# A nanobody at the surface of alkylmercury lyase

A tyrosine on one of the target's helices sat where two nanobody loops met, surrounded by their aliphatic side chains. That target was alkylmercury lyase from Actinomycetota.

Target sequence: MNEIDSEVRVEIYRHFVDAGVAPTYLDIAQAVHVDPADALAAFRRLADDHVIVLAPGSTYIWMANPFSAMPTDFTVRAGGRQWWGNCIWDALGIVALLGEDAEVSTSCPDCGESLTVSVVDGRVGHDHRVVHYSIPAARWWDDIGAT

Starting nanobody: QVQLVESGGGLVQAGDSLRLSCAASGRTDSILTMAWFRQAPGKEREFVAAILLSLDLPYYADSVRGRFTISKDNAKNTVNLRMNSLKSEDTAIYYCAASRRQPIKKVYEPDFYDYWGQGTQVTVSS

Modelled complex:
């Protein structure tokens, strides 16, 4: 990965955290101080490397793991902002990137029921209760997912 | 509960390359970010590089970008710093650091890191 691609990757994630939405390649060009053509080329290289997913036939980011650019059934809320992941593991990865306490909400598309878990100091609780375990968020959900 | 041990320091000539390693042991499953900082005599500790482990996402200080490469080796539970084109200004004690968090905006800050190694000396003679 060349130097510009690394800086572009970092700025993509910073933009998701700060703005709650995906950046355009023009947003990145301005933030990283490169020509728009170079930022767009970096987007395409990152997509070719499967680091991000661009919408088909476009320059718009659909996904930059763990973030979804579009609303999903997996919502993270912290500090009056919200973000979306494509699965519970993505949602926990977003919390880890935020570095602050958050709530993760999921809903069943078939029945409409929802579940909200709190993540406090890297630990997961259920039903708005906080349970302190010394387990990394991603690893905890890996164990659950394996069952 | 996490211990970090650096290795690979030494005395080299300007223009040489060197590879530092940081081995993590203990409750390493809780570690999400690892970094290198350095401190030259009479100066404050400065950020060199970091890697967000789950994303394999590297960060670099401007002074080392293009010369240094941070990488992880999950099989060895190790983070490496390959240092190319070394300059006398790179002379410092290099510290490995680790955090249970990965906030992308605080990677540069020493206070973000929960665990620190003892450091390894790198000396670049001109």
């Amino acid at each position: 990965m060349n130097e510009i691609d690394s800086e572009v990757r970092v700025e993509i994630y910073r933009h998701f955290v700060d703005a709650g939405v995906a950046p355009t390649y023009l947003d990145i060009a301005q933030a990283v101080h490169v020509d728009p053509a170079d930022a767009l080329a970096a987007f395409r290289r990152l997509a070719d490397d499967h680091v991000i997913v661009l919408a088909p036939g476009s320059t718009y980011i659909w996904m930059a793991n763990p973030f979804s650019a579009m609303p999903t059934d997996f919502t993270v809320r912290a500090g009056g902002r919200q973000w979306w992941g494509n699965c519970i593991w993505d949602a926990l990865g977003i919390v880890a990137l935020l570095g602050e306490d958050a709530e993760v909400s999921t809903s069943c598309p078939d029945c409409g029921e929802s579940l909200t878990v709190s993540v406090v100091d890297g630990r997961v609780g259920h039903d708005h209760r906080v349970v302190h375990y010394s387990i990394p968020a991603a690893r905890w959900w890996d164990d659950i997912g394996a069952t | 509960q996490v211990q970090l041990v650096e290795s690979g320091g030494g005395l080299v000539q300007a223009g040489d390359s060197l590879r530092l390693s940081c081995a993590a042991s203990g409750r390493t499953d809780s570690i999400l970010t690892m970094a290198w900082f350095r401190q030259a005599p009479g100066k404050e500790r400065e950020f060199v590089a970091a890697i967000l482990l789950s994303l394999d996402l590297p960060y670099y200080a401007d002074s080392v970008r293009g010369r240094f490469t941070i990488s992880k080796d999950n099989a060895k539970n190790t983070v490496n710093l390959r240092m190319n084109s070394l300059k006398s200004e790179d002379t410092a004690i290099y510290y490995c650091a680790a955090s249970r968090r990965q906030p992308i905006k605080k990677v540069y800050e020493p206070d973000f890191y929960d665990y620190w190694g003892q450091g390894t000396q790198v000396t670049v003679s001109s």

Residues are numbered sequentially along each chain, without an antibody numbering scheme. All structures and outcomes here were model predictions, and experiments might tell a different story.

The tyrosine was Tyr13. From the nanobody's CDR2, Leu55 lay against target Tyr13 and Leu97, Leu57 against Arg9, Val10 and Tyr13, and Tyr59 against Val10. Binder Leu55 and Asp56 also made backbone hydrogen bonds to Arg9. From CDR3, Gln102 met target Ala96 and Leu97, Pro103 met Gly99, Ile104 covered Tyr13 and Val17, and Lys105 formed a salt bridge with Asp18. Framework Arg65 rested on target Glu3 and paired with Glu7.

Each variant was built on the best design so far, the incumbent, and compared with it.

## 1. Q102F in CDR3

Q102F was predicted to be severely damaging. The binder's glutamine had fitted against target Ala96 and Leu97, whereas the phenylalanine variant gave no reliable docking arrangement. A rigid ring may have been too bulky for that spot. Gln102 stayed.

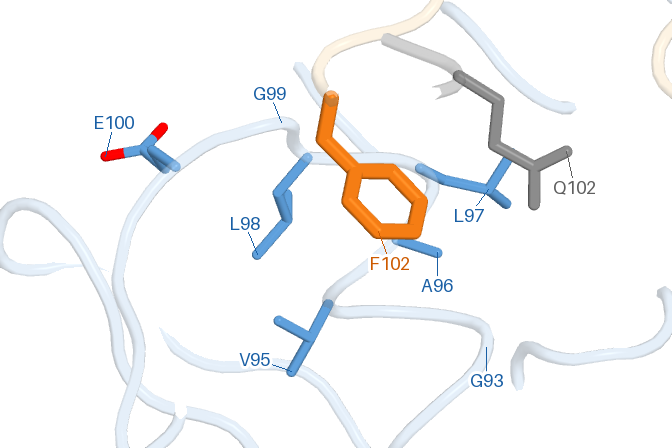
Q102F is laid onto the earlier pose near target Ala96 and Leu97, with the old side chain gray, the new one orange and target residues blue. Here and below, any dashes link polar atoms that lie close in one sampled model; the text counts only contacts that most of the models share.

## 2. K105Y in CDR3

With K105Y, predicted binding was reduced. Tyrosine lay against target Arg14 and Asp18 and hydrogen-bonded to the aspartate, but the lysine's salt bridge was gone. A neutral hydroxyl was apparently a poor exchange for a positive charge beside that carboxylate, and lysine remained.

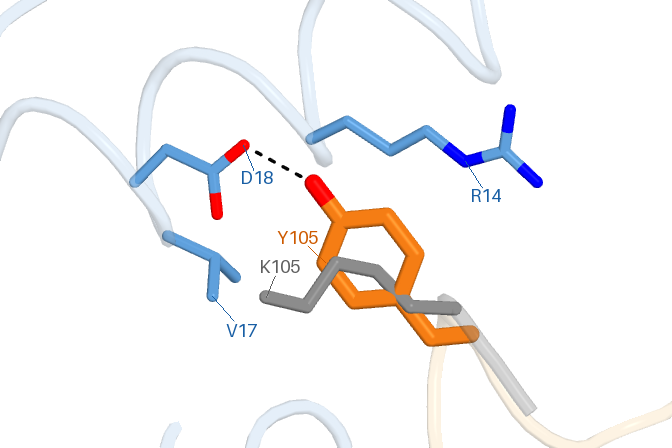
K105Y is shown beside target Arg14, Val17 and Asp18.

## 3. L55F in CDR2

L55F was inferior by the score and was dropped. Phenylalanine kept the backbone hydrogen bond to target Arg9 and the contact with Leu97, but traded Tyr13 for Pro66 and Gly93. Binder Gln102 also lost touch with Leu97. The ring's new neighbors evidently did not repay those losses.

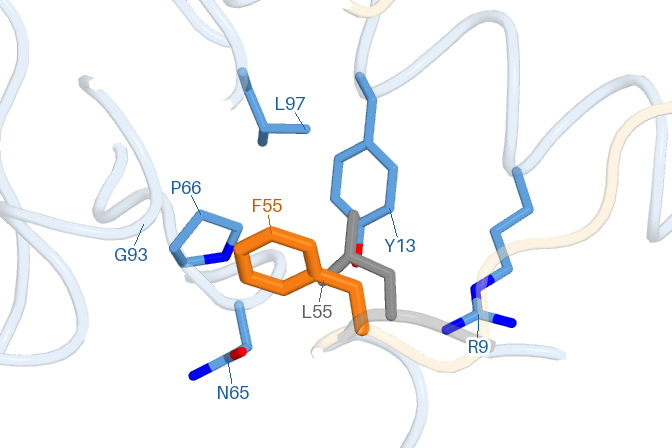
L55F is shown among target Arg9, Tyr13, Pro66, Gly93 and Leu97.

## 4. P58N in CDR2

P58N was predicted to be advantageous and became the incumbent. Proline had only grazed target Ser6, Arg9 and Val10, and asparagine merely brushed Ser6 and Val10, so local contacts explained little. The nanobody shifted, however, and its Ile104 gained contact with target Leu97. Releasing proline's backbone constraint may have allowed that adjustment.

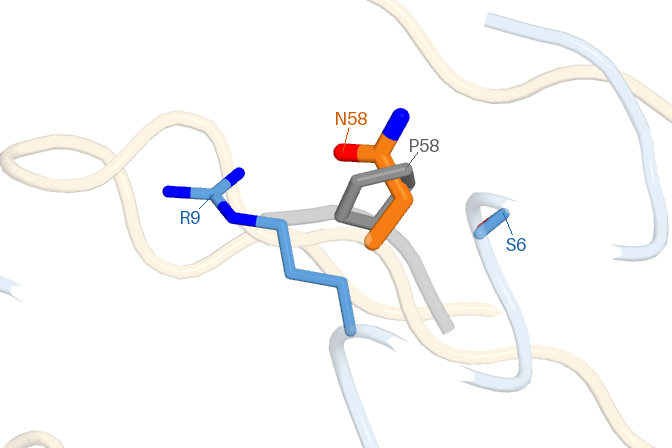
P58N is shown near target Ser6 and Arg9.

## 5. L55F with Asn58 in place

On this new background, L55F was predicted to destabilize the complex strongly. Leucine now reached target Pro66 as well as Tyr13 and Leu97. Phenylalanine moved the pose and added Gly93, but again gave up Tyr13. The repeated loss suggested that leucine's branched shape suited the space beside the tyrosine, and it was retained.

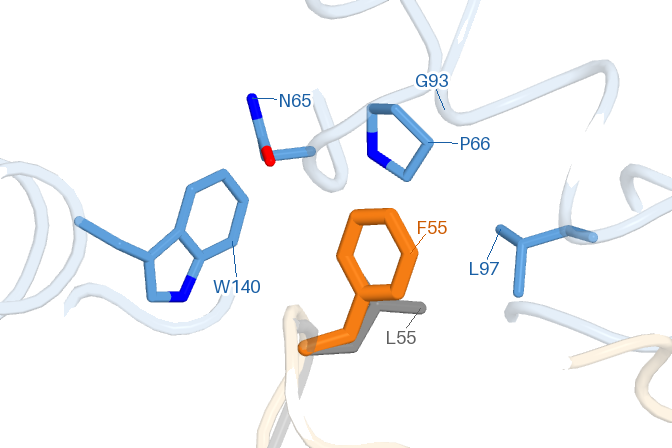
L55F is shown near target Pro66, Gly93 and Leu97, with the old binder laid onto the new pose.

## 6. L32F+L52I in CDR1 and CDR2

Predicted binding improved with L32F+L52I, and both substitutions were carried forward. At binder position 32, neither side chain held a consistent target contact. At 52, a glancing approach to target Leu97 became proper packing as the pose shifted. Isoleucine's branching near the backbone offered a plausible explanation, but neither change was tested alone, so the credit could not be assigned.

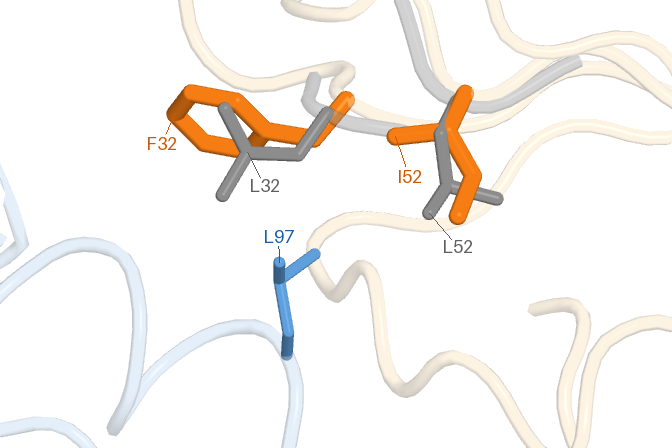
L32F+L52I is shown with target Leu97.

## 7. I104F in CDR3

I104F proved far inferior by the score. The binder's isoleucine had nestled against target Tyr13, Val17 and Leu97, while its backbone hydrogen-bonded to that of Leu97. With phenylalanine, no convincing placement emerged. The larger ring may have prevented such a close approach, and Ile104 was kept.

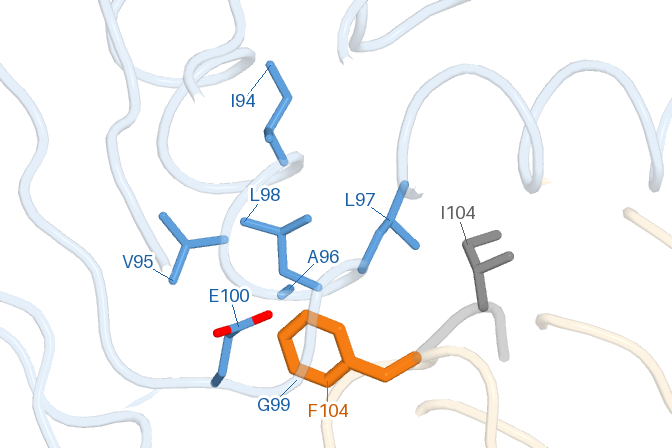
I104F is laid onto the earlier pose near target Ala96, Leu97 and Leu98.

## 8. L55G in CDR2

L55G sharply reduced predicted binding and was discarded. Glycine removed the side chain that had spanned target Tyr13 and Leu97, and the nanobody's position became uncertain. It could in principle still offer a backbone hydrogen bond to Arg9, but the missing hydrophobic bulk and extra flexibility probably mattered more.

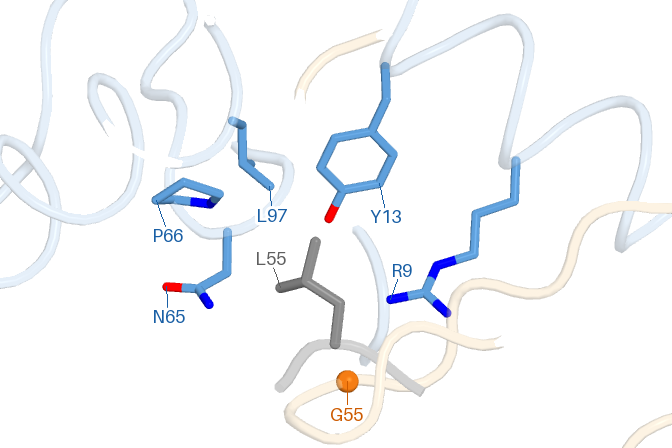
L55G is laid onto the earlier pose near target Arg9, Tyr13 and Leu97.

## 9. K105Y on the updated CDR1 and CDR2

Here K105Y was predicted to be highly damaging. The binder's lysine now rested along target Val17 and Asp18 while maintaining its salt bridge, and tyrosine left no dependable pose. Both attempts pointed to the value of a flexible carbon chain with a positive tip, so Lys105 stayed.

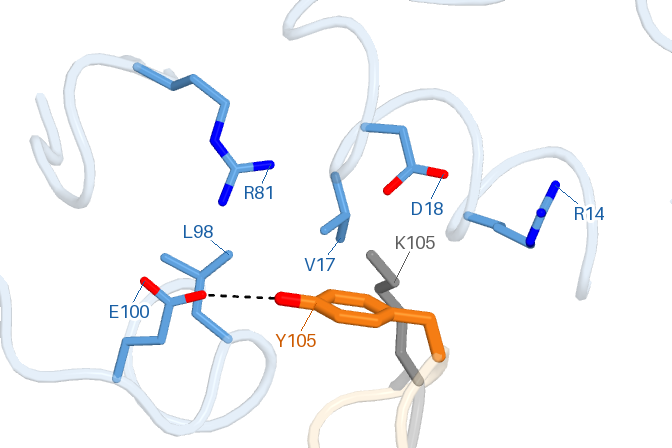
K105Y is shown with target Arg14, Val17, Asp18 and Leu98.

## 10. I52T in CDR2

I52T was predicted to destabilize the complex greatly. Isoleucine had pressed against target Leu97, and with threonine the docking was unresolved. Threonine shares its branching but is shorter and polar, which suggested that hydrophobic reach mattered here. Ile52 remained.

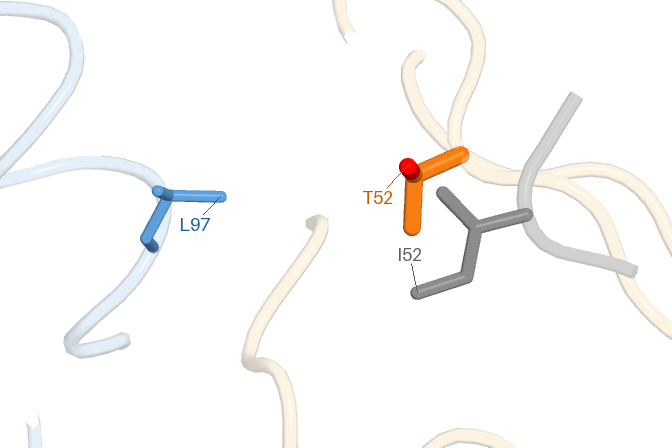
I52T is shown beside target Leu97.

## 11. L55Q+L57E in CDR2

Predicted binding fell steeply with L55Q+L57E, and neither substitution was kept. Together the binder's leucines had covered target Arg9, Val10, Tyr13 and Leu97. Glutamate might have paired with the arginine, but no trustworthy pose appeared. Putting polar groups on this largely greasy patch was the likely cost, though the two effects could not be separated.

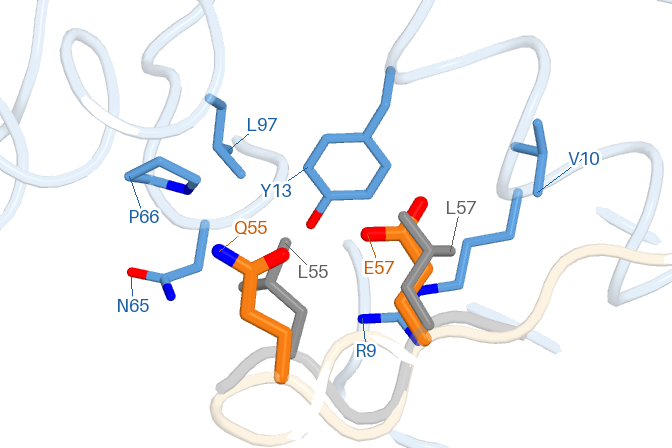
L55Q+L57E is laid onto the earlier pose near target Arg9, Val10, Tyr13 and Leu97.

## 12. L57Y in CDR2

L57Y was markedly inferior by the score. Leucine had sat among target Arg9, Val10 and Tyr13, along one face of the helix, whereas the tyrosine variant could not be placed with confidence. A long, flat ring with a polar tip seemed ill suited to that niche. Leu57 stayed.

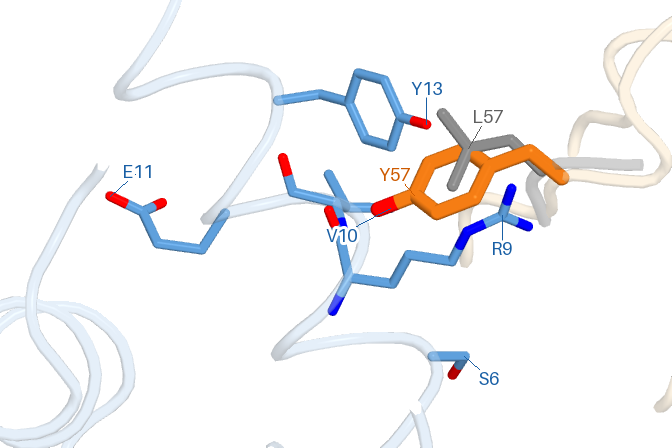
L57Y is laid onto the earlier pose near target Arg9, Val10 and Tyr13.

## 13. P103I in CDR3

P103I was predicted to stabilize the complex and became the incumbent. By this stage the binder's proline only skimmed the target from Ala96 to Gly99. Isoleucine settled onto Gly99, where the absence of a side chain presumably left room. The pose shifted and binder Ile104 lost target Val17, but better packing or a freer backbone apparently outweighed that.

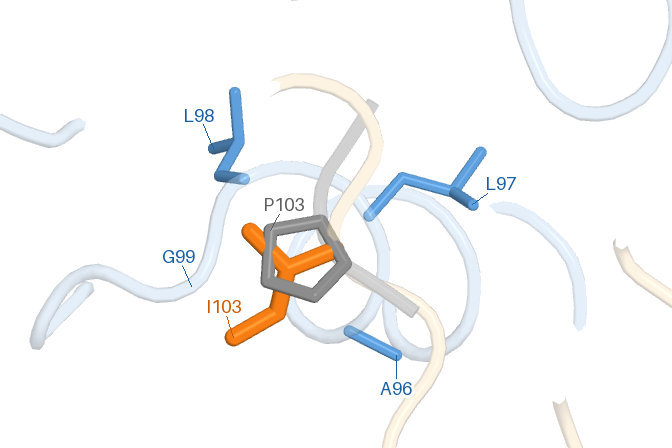
P103I is shown beside target Ala96, Leu97, Leu98 and Gly99.

## 14. F32Y+L57R in CDR1 and CDR2

F32Y+L57R was predicted to be very damaging and was set aside. In the incumbent, Phe32 now lay against target Ser134, and Leu57 still met Arg9, Val10 and Tyr13. The variant had no credible pose. An arginine facing Arg9 could have been repelled, but the added hydroxyl at binder position 32 could not be ruled out as a cause.

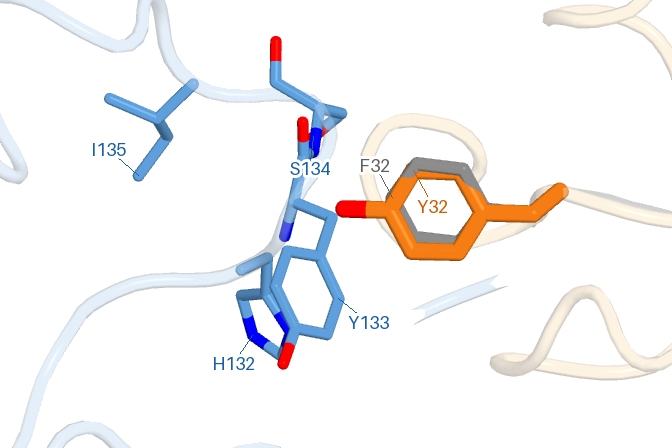
The F32Y substitution is laid onto the earlier pose near target Tyr133 and Ser134.

## 15. Q102L in CDR3

Q102L greatly reduced predicted binding. Glutamine's contacts with target Ala96 and Leu97 looked inviting for a hydrophobic residue, yet leucine, like phenylalanine, left the docking uncertain. Glutamine's slender shape or polar amide may have been needed, although its contacts did not reveal which. It was retained.

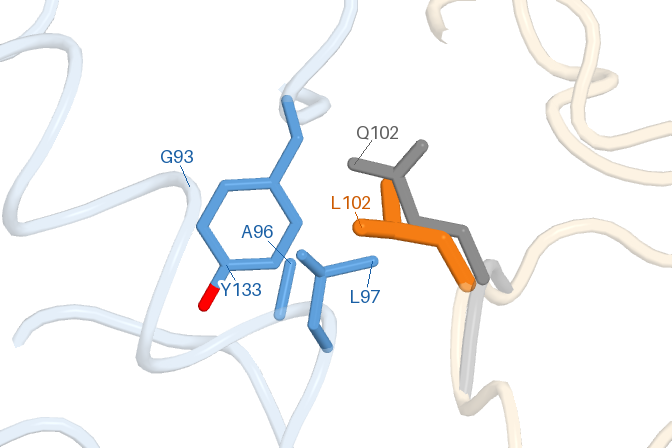
Q102L is laid onto the earlier pose near target Gly93, Ala96 and Leu97.

## 16. F32N in CDR1

F32N was predicted to be tolerated, with essentially no change. Asparagine replaced the ring's packing on target Ser134 with a hydrogen bond to that residue's backbone. The pose moved, and binder Ile52 lost target Leu97. Gains and losses seemed to balance, and the incumbent kept Phe32.

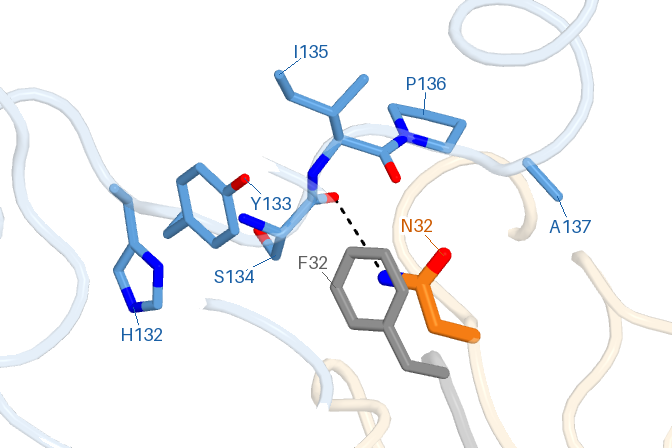
F32N is shown near target Tyr133, Ser134 and Ile135.

## 17. F32I in CDR1

F32I was predicted to destabilize the complex, so phenylalanine stayed. Isoleucine found no lasting contact with target Ser134, and binder Ile52 again parted from target Leu97. Unlike asparagine, it had no side-chain hydrogen bond to offer in return, which may explain the difference.

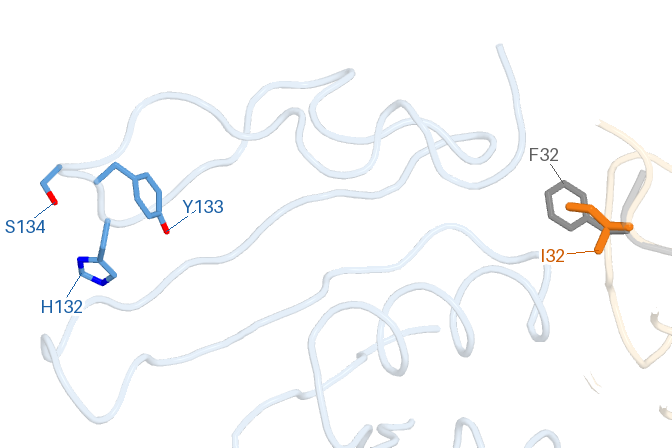
F32I is shown near target His132, Tyr133 and Ser134.

## 18. L57Q in CDR2

Predicted binding dropped substantially with L57Q, which was rejected. Glutamine still lay against target Arg9 and Tyr13 but lost Val10, while the pose shifted and binder Ile52 left target Leu97. Alongside the tyrosine result, this suggested a need for a compact, nonpolar side chain at binder position 57.

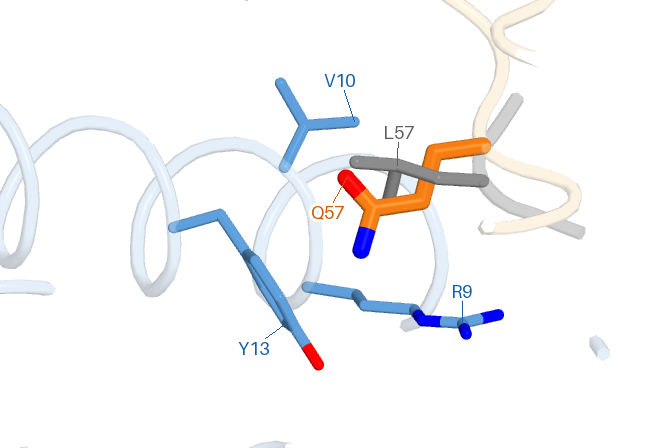
L57Q is shown beside target Arg9, Val10 and Tyr13.

## What the predictions favored

The best design was variant 13, carrying L32F+L52I+P58N+P103I. It was far superior to the start by the score, and its interface was modelled with confidence.

Final nanobody: QVQLVESGGGLVQAGDSLRLSCAASGRTDSIFTMAWFRQAPGKEREFVAAIILSLDLNYYADSVRGRFTISKDNAKNTVNLRMNSLKSEDTAIYYCAASRRQIIKKVYEPDFYDYWGQGTQVTVSS

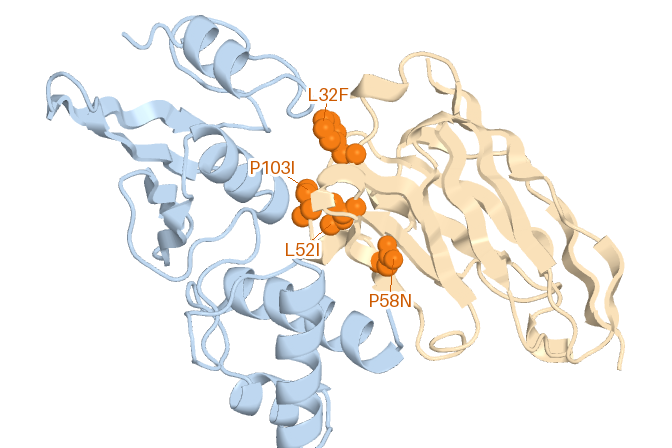
The whole final complex is shown with the target pale blue, the binder pale orange and side chains that differ from the start as orange spheres.

The predictions favored aliphatic side chains around target Tyr13 and Leu97. Binder Leu55 and Ile104 each touched both, Ile52 added to the cover of Leu97, and Leu57 fitted among Arg9, Val10 and Tyr13. Aromatic replacements at 55, 57 and 104 fared poorly, as did glycine at 55, threonine at 52 and glutamine at 57.

Around that core, the models preferred binder Lys105 opposite target Asp18, and Gln102 over leucine or phenylalanine beside Ala96 and Leu97. Backbone hydrogen bonds from binder positions 55 and 56 to Arg9, and from 104 to Leu97, completed the fit. Binder Tyr59 on Val10 and Arg65 on Glu3 and Glu7 also contributed contacts, but were never varied.

The room for change lay mainly where contact had been slight. Asparagine at binder position 58 and isoleucine at 103 were favored over prolines, and position 32 accepted either a ring or a hydrogen-bonding amide against target Ser134. For this surface, the predictions favored adjusting those margins while preserving the aliphatic core, the glutamine and the lysine's salt bridge.